Student: What chemical problem does this site on the DUF4254 domain-containing protein pose?

Tutor: It mixes greasy side chains with acidic ones. A binder has to cover the former without burying the latter unpartnered.

Student: Here is the target: MPKDLFHVAPAATFLVANCTALDNAALLLGGPAAQKRLRKLVDELTTAPMLTRRHHRELDALEDLLSLRHVHDEDRIEAARFAAIDPCDPVVEDICMLLDGLQEARKQEIWLV

And the starting minibinder: SQLPHHKVQWLVLKALYIAGQYIKGRGTLDEALAEVEALFVKFKASQDDPEVVRIANARKPGTIREIERAFEEDRRERRRLGLPN

Predicted starting complex, target first:
Amino acid sequence: MPKDLFHVAPAATFLVANCTALDNAALLLGGPAAQKRLRKLVDELTTAPMLTRRHHRELDALEDLLSLRHVHDEDRIEAARFAAIDPCDPVVEDICMLLDGLQEARKQEIWLV
Amino acid sequence: SQLPHHKVQWLVLKALYIAGQYIKGRGTLDEALAEVEALFVKFKASQDDPEVVRIANARKPGTIREIERAFEEDRRERRRLGLPN
């Protein structure tokens, strides 16, 4: 029997395997709305046979969140949350590792197609 | 791995935030410069912090190994089934 994990995109595998850590990071960086958005994506990816264009947009948004793409925009919640985070806090190491892992998983996804 | 680049990005963005506060009229230039210097010194020292080292060691192998394991298992299964890889 083909393994469900092996027929799911590497990004989906990464999100499921790291869902607790990603949940915490999304809450910290983007608040309850970002946390809810991540939870929805994780749930969808556990049952999705393939990544859709919308899933890729959601993964882009997650990567933007983790990579601090929008922290300069004072109209976005990310700015205020980033302002409050000490870069020396161990949680920053967690976020950096999650970003690195997500980016690596997304790179490997290209090679499977 | 881009982990060192991601860490440096935090420093750069935080320094930009500090400069932005000064540009908006908050504090003096000397205070902003001192704060940036302190940030850099503190961050460099924190890289030897046992808690930061503990987190890095506990998370790196699991995340990367899980992805590598999933890839290798998928590649083996495709070969077993005669599918493209």

How do they meet?

Tutor: The binder's first helix lays Trp10 and Leu13 against the target's Leu68 and Phe82, while its second brings Phe43 to the target's Pro87 and Cys88. All structures and binding changes here are computed predictions, not observations.

Student: What happens with Pro4Ala, Ile67Arg and Leu81Phe in the binder?

Tutor: The design ranks higher and becomes the baseline. None of these positions holds a steady contact before or after, but the pose shifts and binder Ile55 meets target Glu93. Alanine may suit the first helix better than proline, though this trial cannot assign credit.

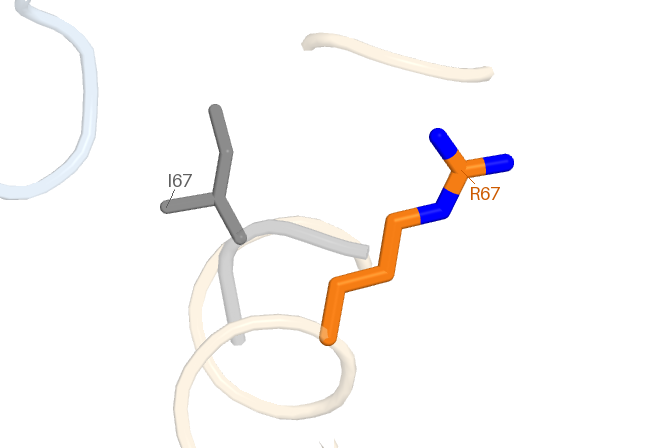
Ile67Arg, with no target residue near enough to draw; close-ups show old side chains in gray, new ones in orange and target residues in blue. Dashes in these pictures mark polar contacts in a single prediction; the text follows the consensus of the predictions, so the two can differ.

Student: And Glu68Gln?

Tutor: The ranking is about level, so the baseline stays. Glutamate only grazes the target's Thr13 and Ala17, whereas neutral glutamine rests against its Thr13 and Phe14, with no evident benefit.

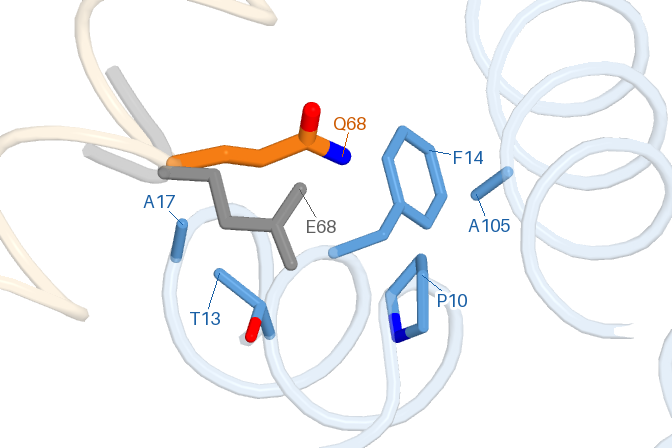
Glu68Gln beside target Thr13, Phe14 and Ala17.

Student: What about Ser1Asn, Lys7Phe and Ile55Leu?

Tutor: That is a far poorer predicted binder. Position 1 loses its hydrogen bond to target Asp100, and position 55 leaves the target's Pro90, Glu93 and Asp94. Phe7 lies against target Val92, Glu93 and Cys96 but cannot keep lysine's salt bridge to Glu93. The pose shifts too, and the blame cannot be divided.

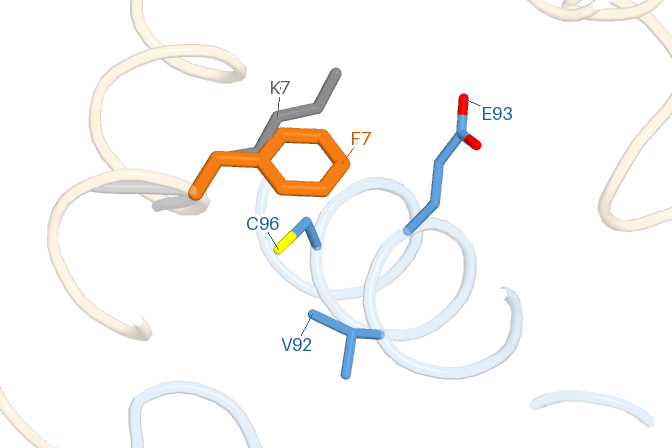
Lys7Phe with target Val92, Glu93 and Cys96.

Student: How does Lys44Pro fare?

Tutor: It ranks much lower. Neither residue steadily touches the target, but proline lacks a backbone NH and may distort the second helix right beside binder Phe43. Consistent with that, the pose moves and binder Ser46 and Trp10 lose target Cys88 and Pro87, respectively.

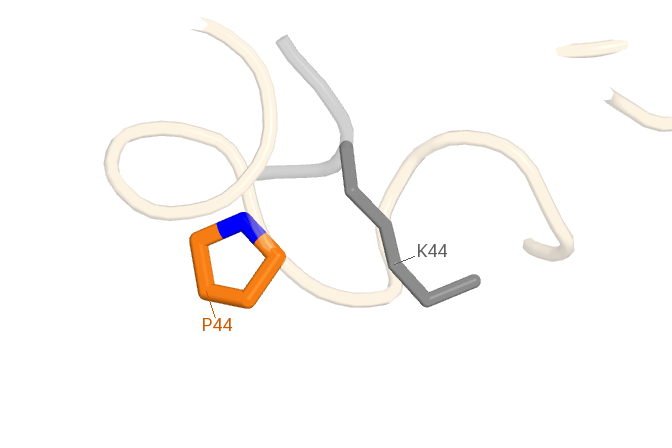
Lys44Pro, with no target residue close enough to show.

Student: And Lys14Val?

Tutor: The ranking falls a long way. Lysine hydrogen-bonds to the target backbone at Phe82, Ala83 and Ile85, where a helix gives way to a loop. Valine still touches target Phe82 and Pro87, but has no polar tip. Exposed carbonyls at a helix end welcome positive charge, which probably explains lysine's value.

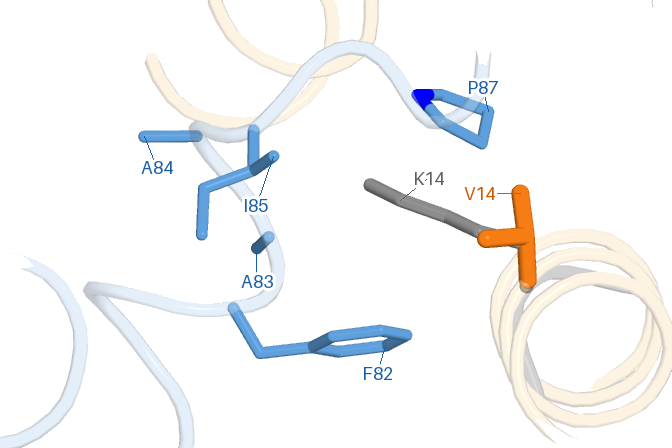
Lys14Val near target Phe82, Ala83, Ile85 and Pro87.

Student: What does Phe43Tyr do?

Tutor: It gives a much poorer predicted binder, with no reliable placement on the target. Phenylalanine sits against target Pro87 and Cys88. The added hydroxyl may lack room or a partner, but there are no trustworthy new contacts to judge from.

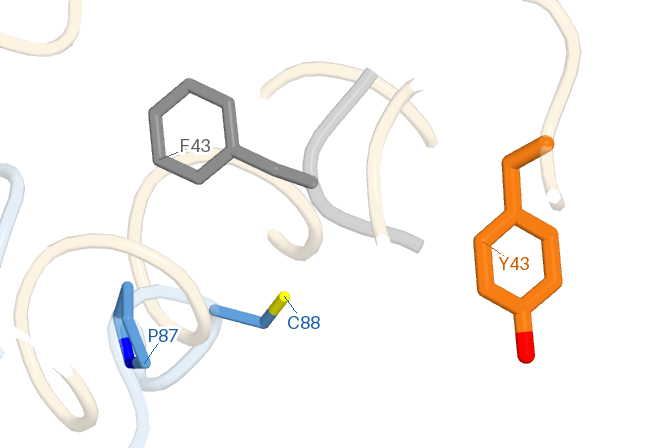
Phe43Tyr, overlaid on the earlier pose, with target Pro87 and Cys88.

Student: And Phe43Leu?

Tutor: It also ranks far lower. Leucine still reaches target Pro87 and Cys88, but the pose shifts, and binder Gln2 and Leu3 lose their hold on target Asp100, Cys96 and Met97. Greasiness alone seems insufficient; a flat, nonpolar ring may seat the binder better.

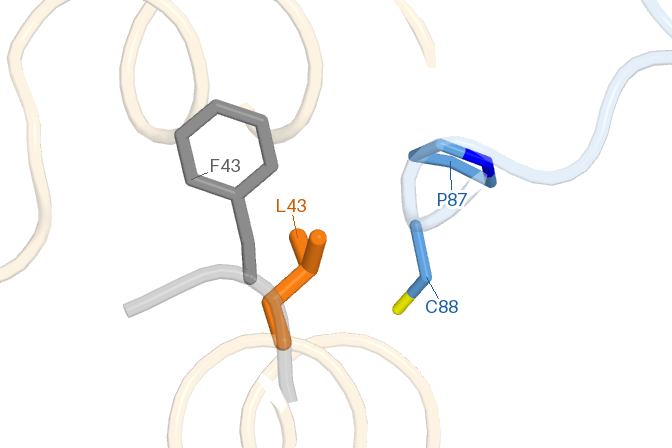
Phe43Leu against target Pro87 and Cys88.

Student: What about Leu13Met, Leu39Lys and Phe43His?

Tutor: Together they rank far below the baseline. Met13 keeps target Leu68 and Phe82 and adds His72, including a backbone hydrogen bond. However, Lys39 and His43 only skim the target loop around Pro87, where their predecessors sat firmly. Polar replacements plausibly suit that patch poorly, though none is isolated here.

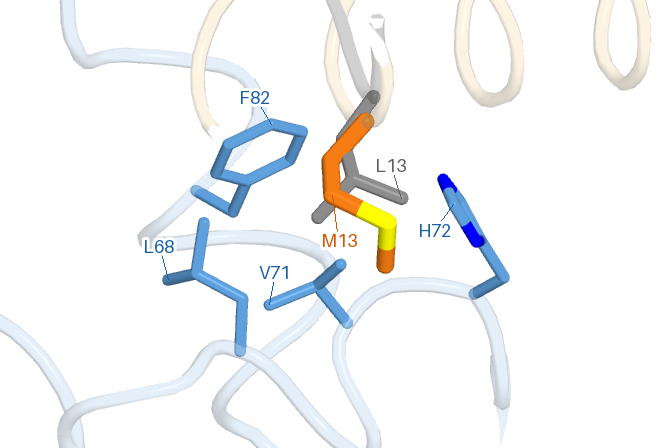
Leu13Met with target Leu68, Val71, His72 and Phe82.

Student: And His6Phe, Trp10Met and Ala56Arg?

Tutor: This is a far poorer predicted binder, in a different pose. His6 hydrogen-bonds to target Gln103; Phe6 cannot, and settles among target Leu68, Val92, Ile95 and Cys96. Met10 misses target Leu29 and Ile95, which tryptophan reaches, and Arg56 merely brushes target Glu93, where alanine fits closely. Any of these could contribute.

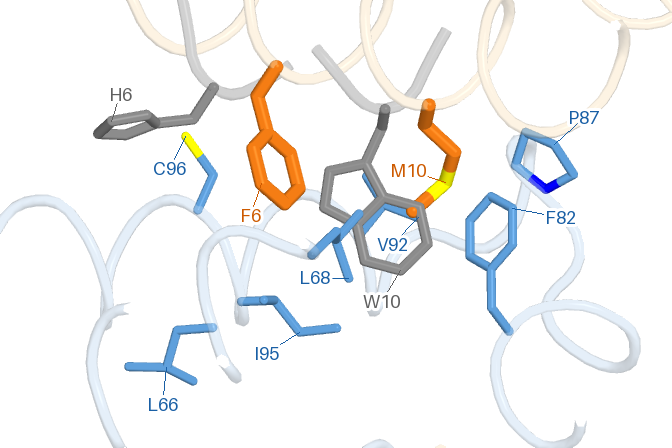
Trp10Met and His6Phe among target Leu68, Phe82, Val92, Ile95 and Cys96.

Student: What comes of Arg76Tyr?

Tutor: Its rank is essentially unchanged, and it is not kept. Tyrosine touches target Asp4 where arginine has no lasting contact, but this lies outside the main site and seems to add little.

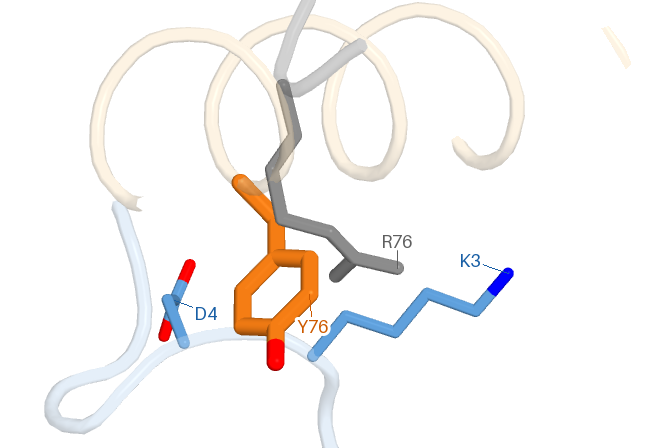
Arg76Tyr near target Lys3 and Asp4.

Student: And Gln47Ser?

Tutor: This is a better predicted binder and the new baseline. The loop glutamine grazes target Glu93, while serine makes no steady contact. The pose shifts and some contacts disappear, including binder Gln9's hydrogen bond to the backbone of target Ser67. The contacts do not explain the gain.

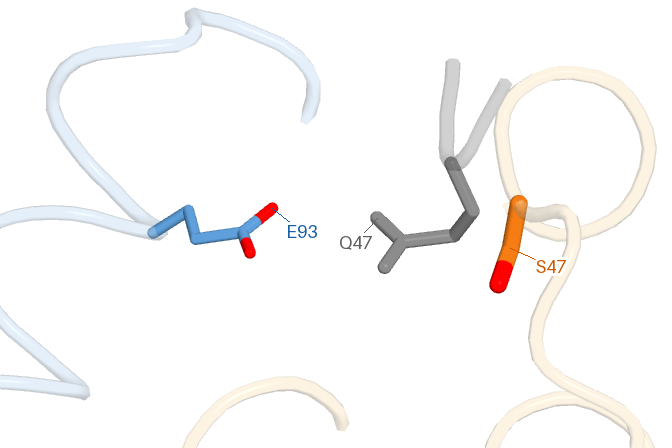
Gln47Ser beside target Glu93.

Student: How about Leu11Val, Leu13Trp and Lys42Leu?

Tutor: They rank much lower. Position 11 stays off the target, and Trp13 adds target Val71 to leucine's contacts. Leu42 gives up lysine's salt bridge to target Asp86 and scarcely meets Cys88. Lost charge pairing, crowding by tryptophan or valine's weaker helix preference could each matter.

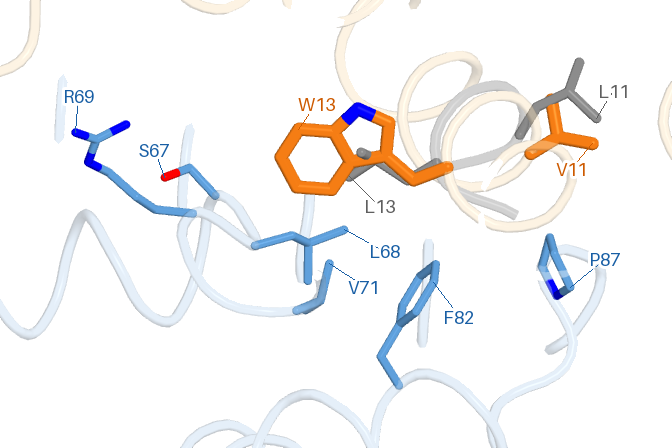
Leu13Trp and Leu11Val, with target Leu68, Val71, Phe82 and Pro87.

Student: And Ser1Ala?

Tutor: It ranks lower. Serine hydrogen-bonds to target Asp100, and alanine, lacking the hydroxyl, makes no steady contact. Asparagine loses that bond too in its earlier trial, so serine's short donor may fit particularly well.

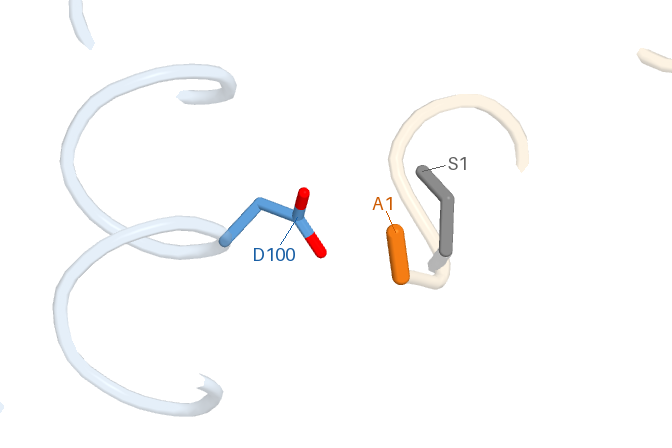
Ser1Ala next to target Asp100.

Student: What about Arg67Ile, restoring the original residue?

Tutor: It ranks higher and is carried forward as the baseline. Neither side chain steadily contacts the target; elsewhere, binder Ser46 regains target Cys88 and binder Leu39 leaves target Pro87. The cause is unclear, but the first trial's gain now seems likelier to come from Pro4Ala, Leu81Phe or both.

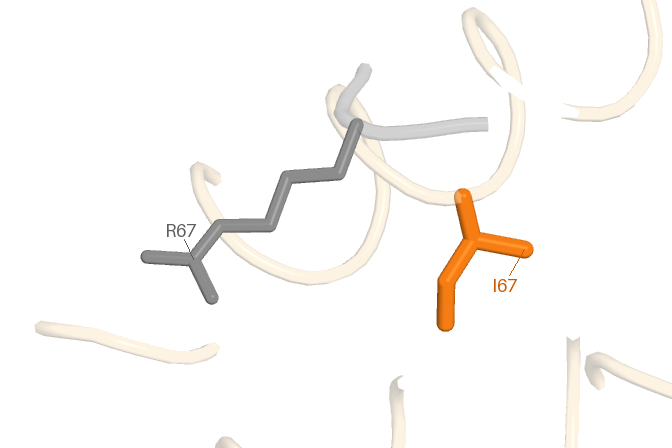
Arg67Ile, with no target residue within drawing range.

Student: And Trp10Phe?

Tutor: The result is a poorer predicted binder. Phenylalanine keeps target Leu68, Phe82, Ile85 and Val92 and picks up Pro87, but loses Leu29 and Ile95, just as methionine does. Tryptophan's larger ring system probably fills this hydrophobic pocket more completely.

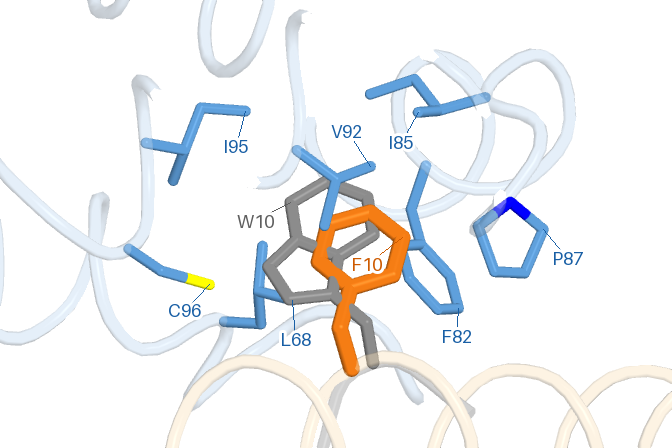
Trp10Phe among target Leu68, Phe82, Ile85, Pro87, Val92 and Ile95.

Student: What does Lys7Gln do?

Tutor: It ranks about the same, leaving the baseline in place. Glutamine stays against target Cys96 but drops the salt bridge to Glu93. That pairing looks dispensable, so its loss alone is unlikely to explain the large fall in the trial containing Lys7Phe.

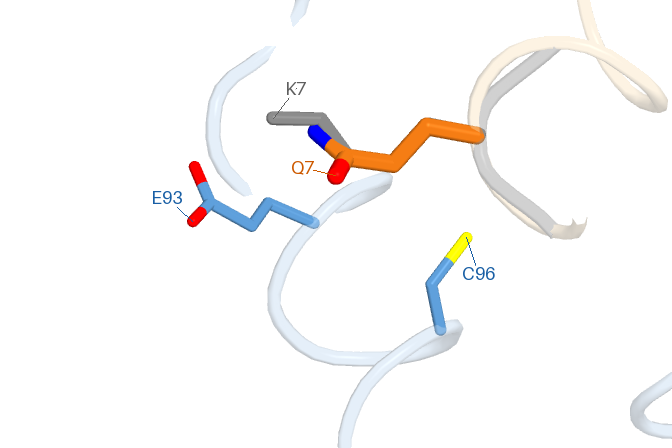
Lys7Gln with target Glu93 and Cys96.

Student: Which design comes out best overall?

Tutor: The one carrying Pro4Ala, Gln47Ser and Leu81Phe: SQLAHHKVQWLVLKALYIAGQYIKGRGTLDEALAEVEALFVKFKASSDDPEVVRIANARKPGTIREIERAFEEDRRERRRFGLPN

It is a far better predicted binder than the start, with a confidently modelled interface, although none of the three new residues steadily touches the target.

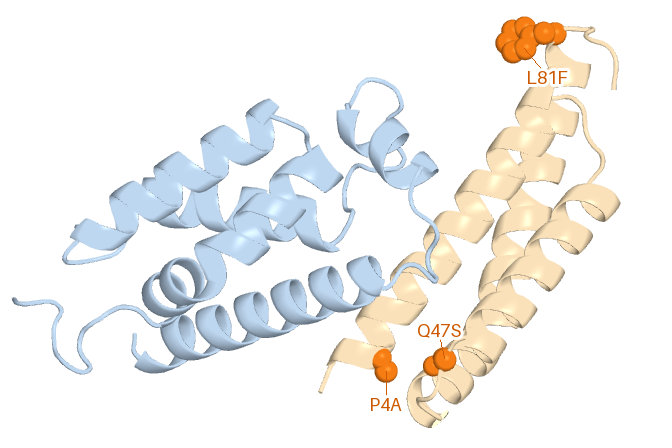
The final complex, with the target pale blue, the binder pale orange and the side chains changed by Pro4Ala, Gln47Ser and Leu81Phe as orange spheres.

Student: So what does this target want from a binder?

Tutor: The predictions favor three anchors: Trp10 filling the pocket that reaches target Leu29 and Ile95, Lys14 donating hydrogen bonds to the target backbone near Phe82, and Phe43's nonpolar ring on target Pro87 and Cys88. Serine is preferred at binder position 1, although its bond to target Asp100 is not steady in the final model. Binder His6, Leu13 and Lys42 are sensible to keep, but change only in combined trials, while position 7 accepts lysine or glutamine.

The predictions argue against a smaller residue at binder position 10, valine at 14, tyrosine or leucine at 43, and proline in the helix beside it. Extra peripheral contacts bring no clear benefit, and the gains come from positions that support the interface indirectly, if the contacts are any guide.